Antibody Fv design against MnmG

The target was the tRNA uridine 5-carboxymethylaminomethyl modification enzyme MnmG from uncultured Muribaculum sp., possibly a single domain of it.

Target sequence: MEIKVKYAGYIEKEMKEAAKLISMEKLRLDDLDYDQIPNLSLESRQKLKLVNPLSLGQASRISGVNPADIAVLAVYLKQKRS

Starting Fv, with its heavy chain (HC) and light chain (LC) each numbered sequentially: VH: EVQLQQSGPELVKPGASVKMSCKASGYGSIDYFIHWVKQKPGQGLEWIGYILIKNGNTKYNEKFKGKATLTSDKSSSTAYMELSSLTSEDSAVYYCARDGHNVYWGQGTLVTVSA VL: DIVMTQSPATLSVTPGDRVSLSCRASQSVLFLLHWYRQKSHESPRLLIKYATTLHSGIPSRFSGSGSGSDFTLSINSVEPEDVGVYYCQNVMVLPYTFGSGTKLEIK

Computed backbone of the complex, before any changes:
Amino acid sequence: MEIKVKYAGYIEKEMKEAAKLISMEKLRLDDLDYDQIPNLSLESRQKLKLVNPLSLGQASRISGVNPADIAVLAVYLKQKRS
Amino acid sequence: EVQLQQSGPELVKPGASVKMSCKASGYGSIDYFIHWVKQKPGQGLEWIGYILIKNGNTKYNEKFKGKATLTSDKSSSTAYMELSSLTSEDSAVYYCARDGHNVYWGQGTLVTVSA
Amino acid sequence: DIVMTQSPATLSVTPGDRVSLSCRASQSVLFLLHWYRQKSHESPRLLIKYATTLHSGIPSRFSGSGSGSDFTLSINSVEPEDVGVYYCQNVMVLPYTFGSGTKLEIK
């Protein structure tokens, strides 16, 4: 019980932070060079290059692209535009 | 399985330069970002910068701009770091590490700067 | 730069003890944080990726928790082989800074 409760609370917070970044669905990805973005898994980088999604929302729905990769992309986009 | 093989130890004089290597082997080796990390004896880890072997794309920690230069050779799947204008403060073990979800480290290159 | 503050600096324990190592970031890094162990005269080794995910091949006695700016690495029953220095690393924003480390010793 205590362990499950602690883990459930952490997962909810992690998903909330990732979801906040994903809510930036209007952020365009057509200017991205994925070979400039570190910390993506090899699979994610390859699939992102292959699919060439137009938005973070589209990217999040690609099989093999996980929340960590989406968080990395969102942070990169925020830094690139600032 | 991905392996990172670093060049051997260097004993160099102040004011000189040294260039070390990190050869990445395994599937997709040129598509990995290689990060460089400094560790002075008995001290913690400092992030220097990264390079993508495939095309030479780099980013540096501002602290190491002008000290470290990262290059790569796609055909040999090798990343290089050159340290210039060496001083005793540059004496350290330098690691390369592959990023992604699974971070793998090379064995380190010891650089000793001695008059 | 994001400052990663680890505490305690040194932790002396008896085998079988349950221990917790703290890492605090000066700004939120979300869950984009890795934990490493470095044994004497060896390269660092990844233990926990993205705050909570146990790396393949790492014993289940290791776990990670936290998000945002406060993170914990836990070892539920320390073994003699766990001696070393533990580092956290920000992998969210450049520069990808490491914490100062926690040295784990066996009494």

All structures and binding effects here were computed, and only experiments could confirm them.

Candidate 1 changed HC Leu52 to Arg and LC Val93 to Asn. The leucine had rested against target Asp35, and the valine against target Gln79. Applied to the starting Fv, the pair yielded a far looser predicted binder, which could not be placed reliably on the target. Arginine might have paired with the aspartate, but both substitutions traded nonpolar contacts for polar groups that are costly to bury. The starting design was kept.

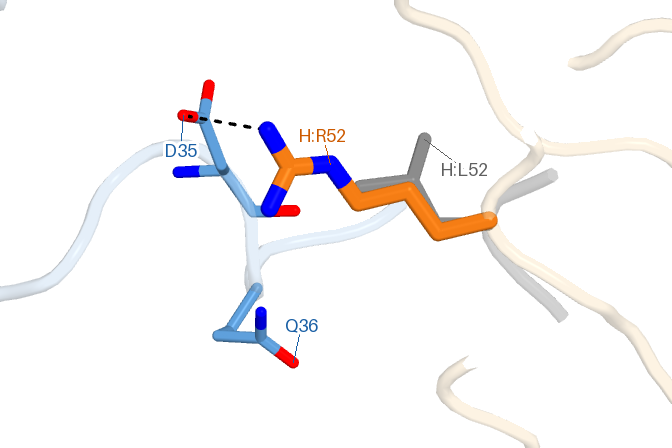
HC Leu52 to Arg beside target Asp35 and Gln36, with the old side chain gray, the new one orange and target residues blue. Each close-up shows one of several predicted models, with close polar atoms joined by dashes; some don't hold up in repeat predictions, and the text doesn't count them.

Candidate 2 changed HC His35 to Asn and LC Tyr50 to Phe. The histidine had grazed target Pro38 and Asn39, while the tyrosine hydrogen-bonded to the Asn39 backbone and lay against target Ala68. With both adopted, the target was predicted to be held more tightly, and this became the best design so far. HC Asn35 made no lasting contact, and LC Phe50 kept Ala68. The LC Val91 backbone gained a hydrogen bond to Asn39, perhaps offsetting the lost hydroxyl, although LC Val93 left target Gln79. Neither substitution could be credited alone.

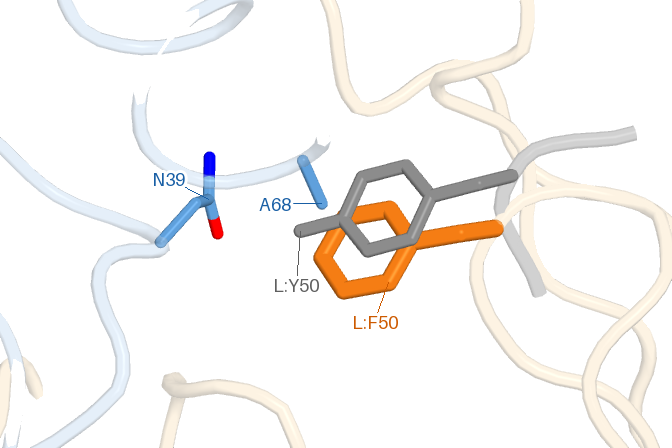
LC Tyr50 to Phe with target Asn39 and Ala68.

Candidate 3 combined HC Tyr32 to Ile, HC Phe33 to Tyr, LC Phe31 to Trp and LC Leu32 to Tyr. On the target, HC Tyr32 had touched Leu42, HC Phe33 the stretch from Asp35 to Pro38, LC Phe31 Pro67, Ala68 and Ala71, and LC Leu32 Ala71. Computationally, this binder compared very unfavorably with the best design so far and had no dependable binding position. Three side chains had grown at existing contacts, so crowding was a plausible cause.

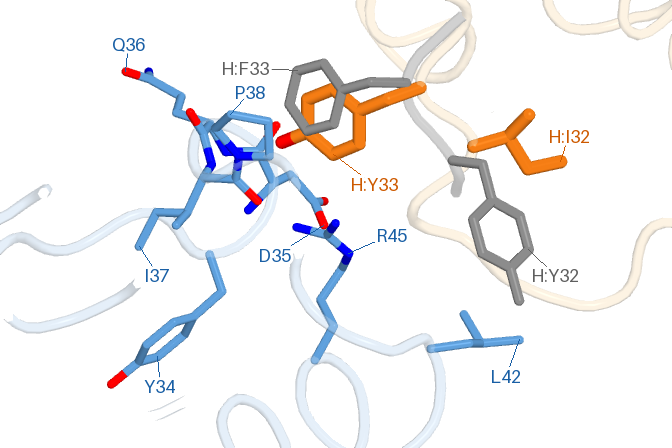
HC Phe33 to Tyr and HC Tyr32 to Ile, overlaid on the earlier complex near target Tyr34 to Pro38, Leu42 and Arg45.

Candidate 4 made four LC substitutions: Phe31 to Ile, Phe50 to Tyr, His55 to Gln and Leu94 to Phe. LC Phe31 had covered target Pro67, Ala68 and Ala71, LC Phe50 shared Ala68, and the other two had no consistent contact. Adding these was expected to make binding much weaker. No credible complex emerged, leaving the cause unresolved.

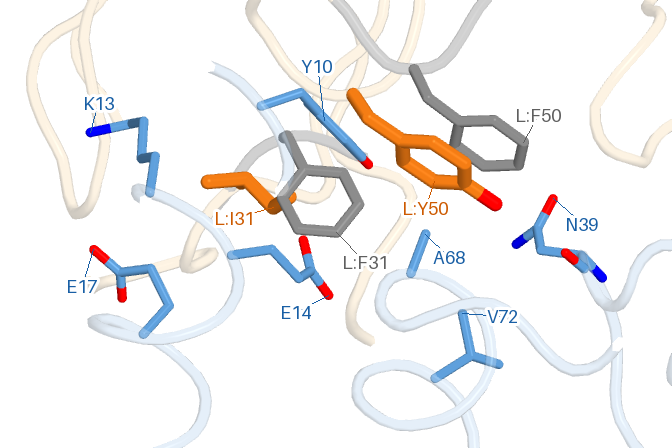
LC Phe31 to Ile and LC Phe50 to Tyr, with target residues including Asn39, Ala68 and Val72.

Candidate 5 changed LC Leu32 to Tyr and LC Tyr96 to Asp. The leucine had sat against target Ala71, and the tyrosine had hydrogen-bonded to target Asn39. By the model's reckoning, the variant was a far weaker binder than the best design so far, and its placement was uncertain. Aspartate may have put an unpaired charge where a ring belonged. LC Tyr32, also present in candidate 3, may have been too bulky for the target helix.

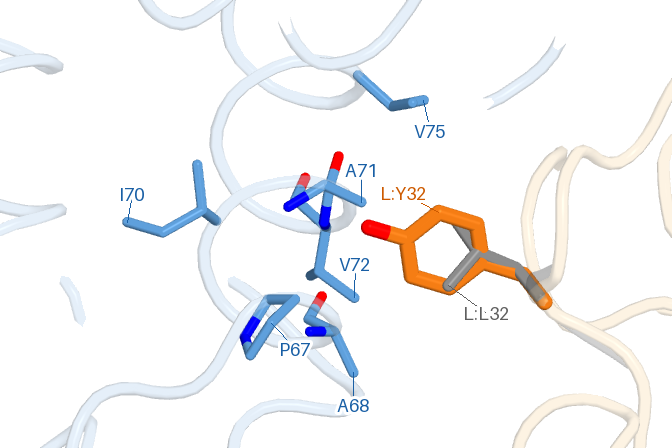
LC Leu32 to Tyr, overlaid on the earlier complex near target Ala68, Ala71, Val72 and Val75.

Candidate 6 combined HC Tyr50 to Phe, HC His101 to Asp, LC Leu32 to Met and LC Phe50 to Ile. HC Tyr50 had touched target Pro38, and HC His101 had leaned on target Ser41 while hydrogen-bonding to target Asp69. The two LC residues had met target Ala71 and Ala68, respectively. Together, the substitutions yielded a much looser predicted binder with no settled orientation. Repulsion between the new aspartate and Asp69 was a reasonable suspect, though it was not tested alone.

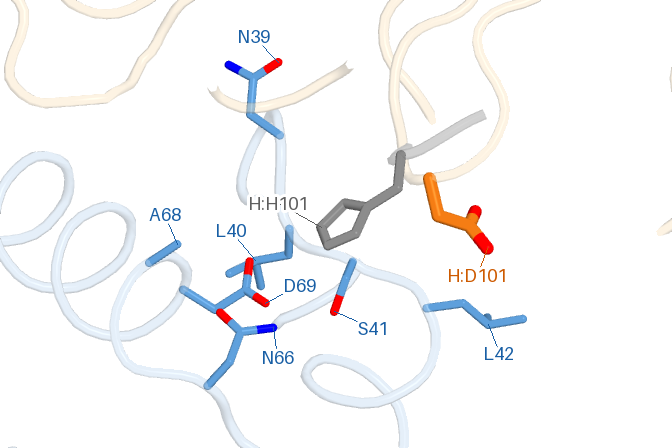
HC His101 to Asp among target residues including Ser41, Asn66 and Asp69.

Candidate 7 combined HC Tyr50 to Ile, HC His101 to Thr, LC Val91 to Leu and LC Met92 to Trp. In that order, the old residues had engaged target Pro38, Ser41 and Asp69, Asn39 (through the binder's backbone), and Val75. With these adopted, the modelled hold on the target was weaker. The binder shifted: HC Ile50 lost Pro38, HC Thr101 met target Ala68 instead of its former partners, and LC Leu91 only brushed Val75. LC Trp92 spread over target Ala74, Val75 and Lys78, but this extra packing apparently did not repay the lost contacts.

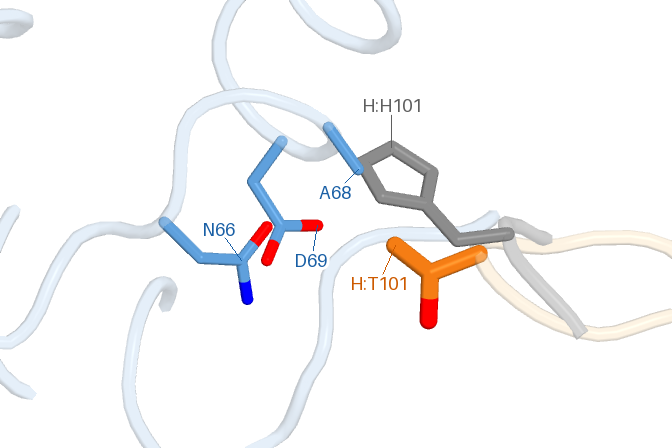
HC His101 to Thr near target Asn66, Ala68 and Asp69, with the old binder superposed on the new complex.

Candidate 8 changed only LC Phe31 to Ile, replacing the ring that lay across target Pro67, Ala68 and Ala71. Computationally, it bound comparably to the best design so far and was not carried forward. Isoleucine kept only Ala68, while LC Leu32 reached target Val75 and the LC Met92 backbone bonded to target Gln79. The ring therefore seemed dispensable, and this substitution alone was unlikely to explain candidate 4.

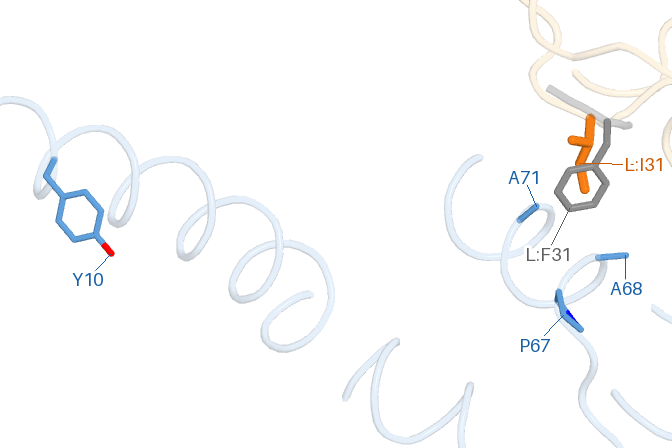
LC Phe31 to Ile with target Tyr10, Pro67, Ala68 and Ala71.

Candidate 9 changed HC Asn57 to Gln. In the best design so far, the asparagine only skimmed target Asp35 and Gln36. Adding this one methylene was expected to weaken binding greatly. The glutamine rested against Gln36, and the contacts did not explain so large a drop.

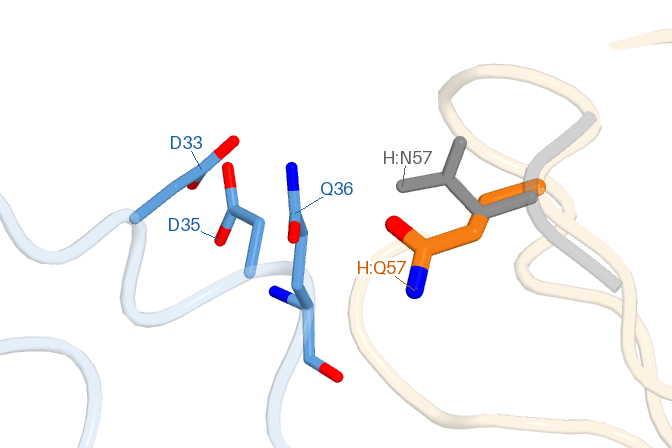
HC Asn57 to Gln beside target Asp33, Asp35 and Gln36.

Candidate 10 changed LC Tyr96 to Phe, removing the hydroxyl from a side chain that had hydrogen-bonded to target Asn39. By the model's reckoning, the variant was a stronger binder, and it became the best design so far. The phenylalanine settled against target Pro38, and LC Val93 regained target Gln79. Aromatic rings pack well on proline, and that contact was probably worth more here than the hydrogen bond.

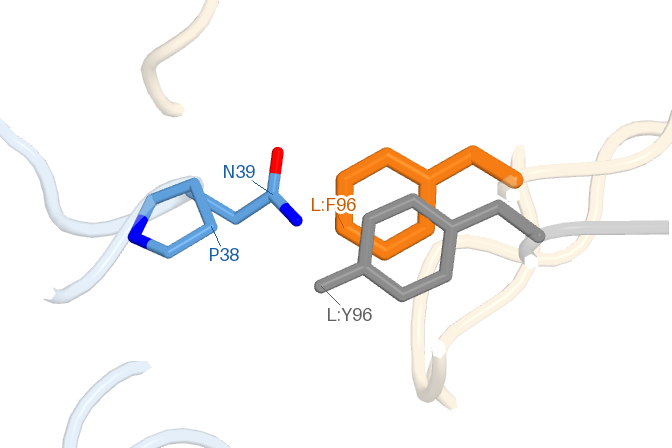
LC Tyr96 to Phe with target Pro38 and Asn39.

Candidate 11 combined HC Gly28 to Ala, HC Gly100 to Arg, LC Phe50 to Ile and LC Phe96 to Tyr. HC Gly28 had lightly touched target Leu42, and HC Gly100 target Asn39 and Leu40. The two LC rings had sat on target Ala68 and Pro38, respectively. The set yielded a far looser predicted binder that could not be positioned with confidence. It undid the previous gain, and a long, charged arginine may also have fitted poorly against the target loop.

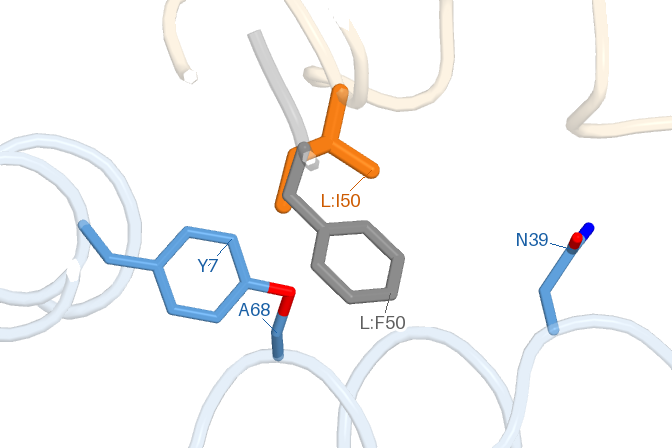
LC Phe50 to Ile near target Tyr7, Asn39 and Ala68.

Candidate 12 changed HC Phe33 to Ile. The ring had spanned target Asp35, Gln36, Ile37, Pro38 and Arg45. With isoleucine adopted, the target was predicted to be held far more weakly. Only the Pro38 contact survived, and HC Asn57 lost its hydrogen bond to the Asp35 backbone. Hydrophobicity alone was evidently not enough, and the site seemed to need phenylalanine's broad, flat shape.

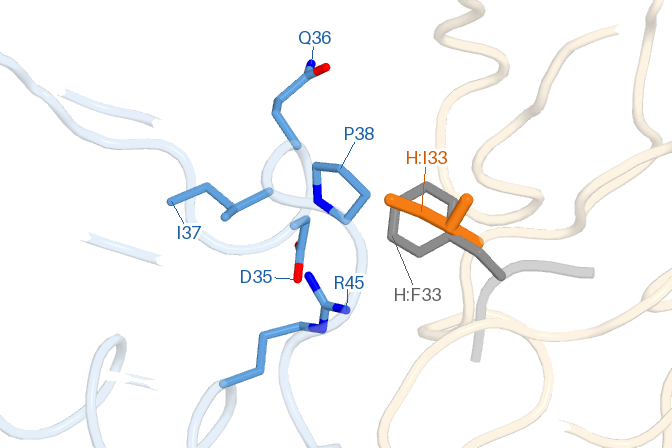
HC Phe33 to Ile with target Asp35 to Pro38 and Arg45.

Candidate 13 changed HC Leu52 to Asn, at a position that had packed against target Asp35. Computationally, it bound about as well as the best design so far, which was retained. The asparagine made only slight contact with Asp35, and HC Asn55 took over from HC Asn57 in bonding to that residue's backbone. A polar side chain of similar size thus appeared tolerable, so polarity at this position alone did not account for candidate 1.

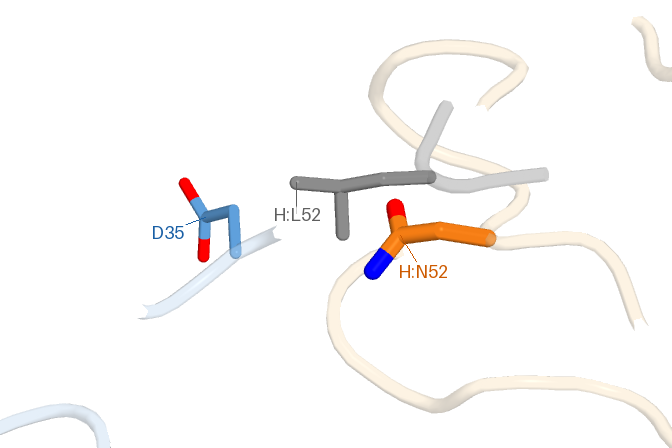
HC Leu52 to Asn beside target Asp35.

Candidate 14 changed HC Asp31 to Asn and HC Leu52 to Ala. The aspartate had touched target Leu42, and the leucine target Asp35. Adding the pair was expected to make binding weaker. HC Asn31 bonded to target Arg45 through its backbone, but both it and HC Tyr32 lacked the Leu42 contact. Alanine hardly reached Asp35, and HC Asn57 lost its bond there. Thinner packing at either site could have been responsible.

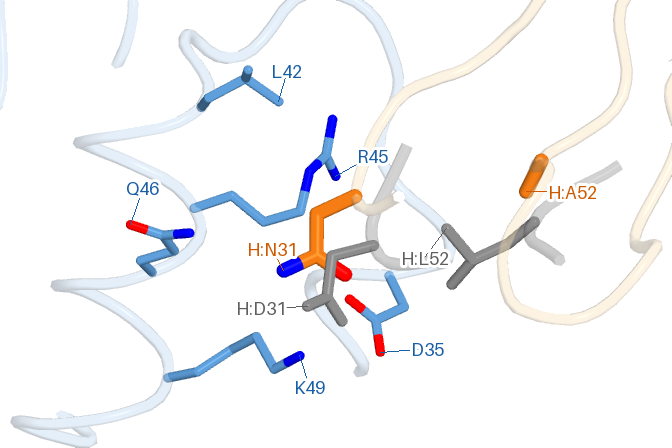
HC Asp31 to Asn and HC Leu52 to Ala, with target Asp35, Leu42, Arg45, Gln46 and Lys49.

Candidate 15 combined HC Asp31 to Leu, HC Gly100 to Ile, HC Val103 to Pro and LC Phe31 to Ile. HC Asp31 had met target Leu42, HC Gly100 had grazed target Asn39 and Leu40, HC Val103 had no regular contact, and LC Phe31 had covered target Ala68 and Ala71. By the model's reckoning, the variant was a stronger binder, and it became the best design so far. HC Leu31 gave Leu42 a nonpolar partner and bonded to target Arg45 through its backbone, while HC Ile100 pressed against Asn39. The other two new residues made no lasting contact. HC His101 and the LC Met92 backbone gained hydrogen bonds to Asn39, although HC Asp99 lost one. Better packing at Leu42 and Asn39 was a likely reason, but the gain belonged to the whole set.

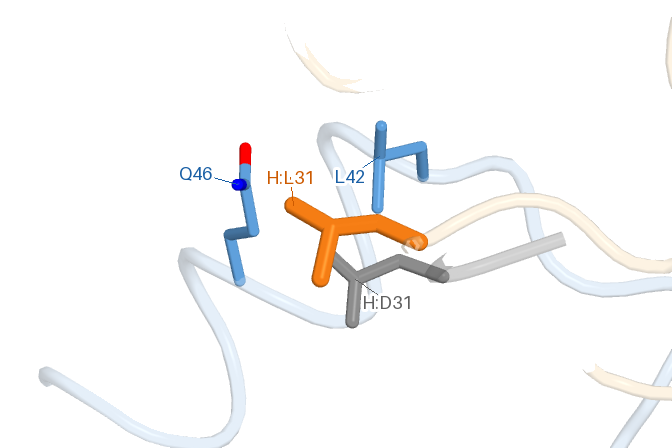
HC Asp31 to Leu with target Leu42 and Gln46.

Candidate 16 changed HC Gly28 to Asn and HC Leu52 to Ala. The glycine had just reached target Leu42, and the leucine had rested on target Asp35. The pair yielded a much looser predicted binder. Neither new residue held on to the target, the binder shifted, and HC Leu31 lost both Leu42 and target Arg45. As in candidate 14, alanine may have been too small, though replacing glycine could also have reshaped the first HC loop.

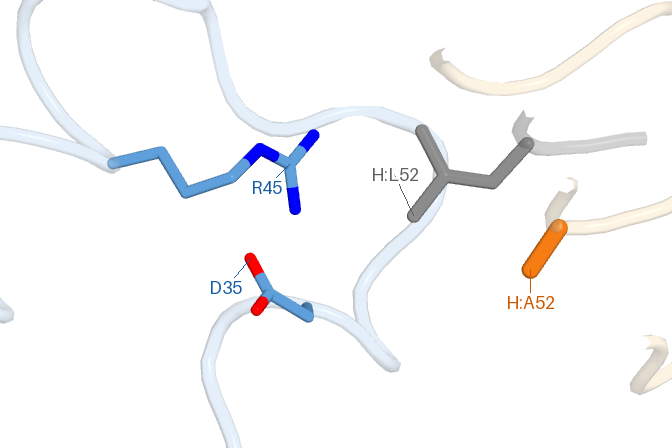
HC Leu52 to Ala near target Asp35 and Arg45.

Candidate 17 changed HC Phe33 to Leu and HC Tyr50 to Arg. The phenylalanine had contacted target Asp35, Ile37, Pro38 and Arg45, and the tyrosine shared Pro38. With both adopted, the modelled hold on the target was far weaker, and no trustworthy complex formed. Removing two rings from Pro38 was the likely cause, in keeping with candidate 12.

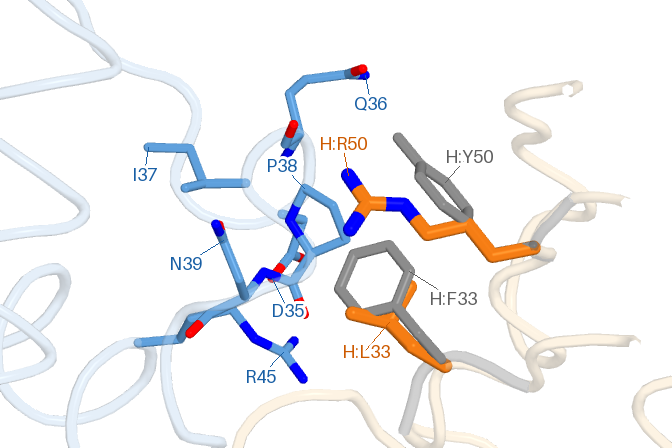
HC Phe33 to Leu and HC Tyr50 to Arg, overlaid on the earlier complex near target Asp35 to Asn39 and Arg45.

The best design overall was candidate 15, which also carried the substitutions from candidates 2 and 10. It was predicted to bind far better than the starting Fv, with a confidently modelled interface.

Final sequence: VH: EVQLQQSGPELVKPGASVKMSCKASGYGSILYFINWVKQKPGQGLEWIGYILIKNGNTKYNEKFKGKATLTSDKSSSTAYMELSSLTSEDSAVYYCARDIHNPYWGQGTLVTVSA VL: DIVMTQSPATLSVTPGDRVSLSCRASQSVLILLHWYRQKSHESPRLLIKFATTLHSGIPSRFSGSGSGSDFTLSINSVEPEDVGVYYCQNVMVLPFTFGSGTKLEIK

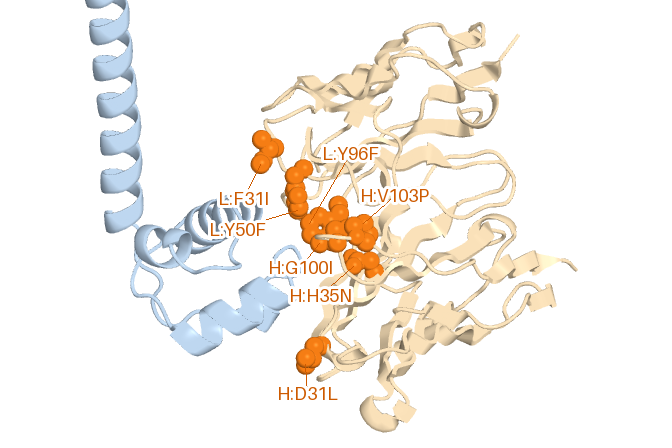
The final complex, with the target pale blue, the binder pale orange and side chains that differ from the start as orange spheres.

The predictions favored a binder built around the target loop from Ile37 to Ser41. Target Pro38 was best served by aromatic rings at HC 33, HC 50 and LC 96, with the clearest evidence for phenylalanine at HC 33 and LC 96. Target Asn39 took packing from HC Ile100 and hydrogen bonds from HC His101 and the backbone of LC 91 and 92. HC His101 also bonded to target Ser41, Asn66 and Asp69.

On the flanking helices, the predictions favored hydrophobic side chains: HC Leu31 and Tyr32 on target Leu42, and LC Leu32, Phe50 and Met92 along target Ala68, Ala71, Val72 and Val75. Near target Asp35, they favored asparagine at HC 57 and a medium-sized leucine or asparagine at HC 52. LC 31 did not need a ring.

The clearest substitutions to avoid were HC Phe33 to Ile and HC Asn57 to Gln, each predicted to be very costly alone. Alanine at HC 52, tyrosine at LC 32, isoleucine at LC 50, replacement of HC His101 and new charges beside the central loop also fared poorly, but only in combinations, so those warnings were less certain.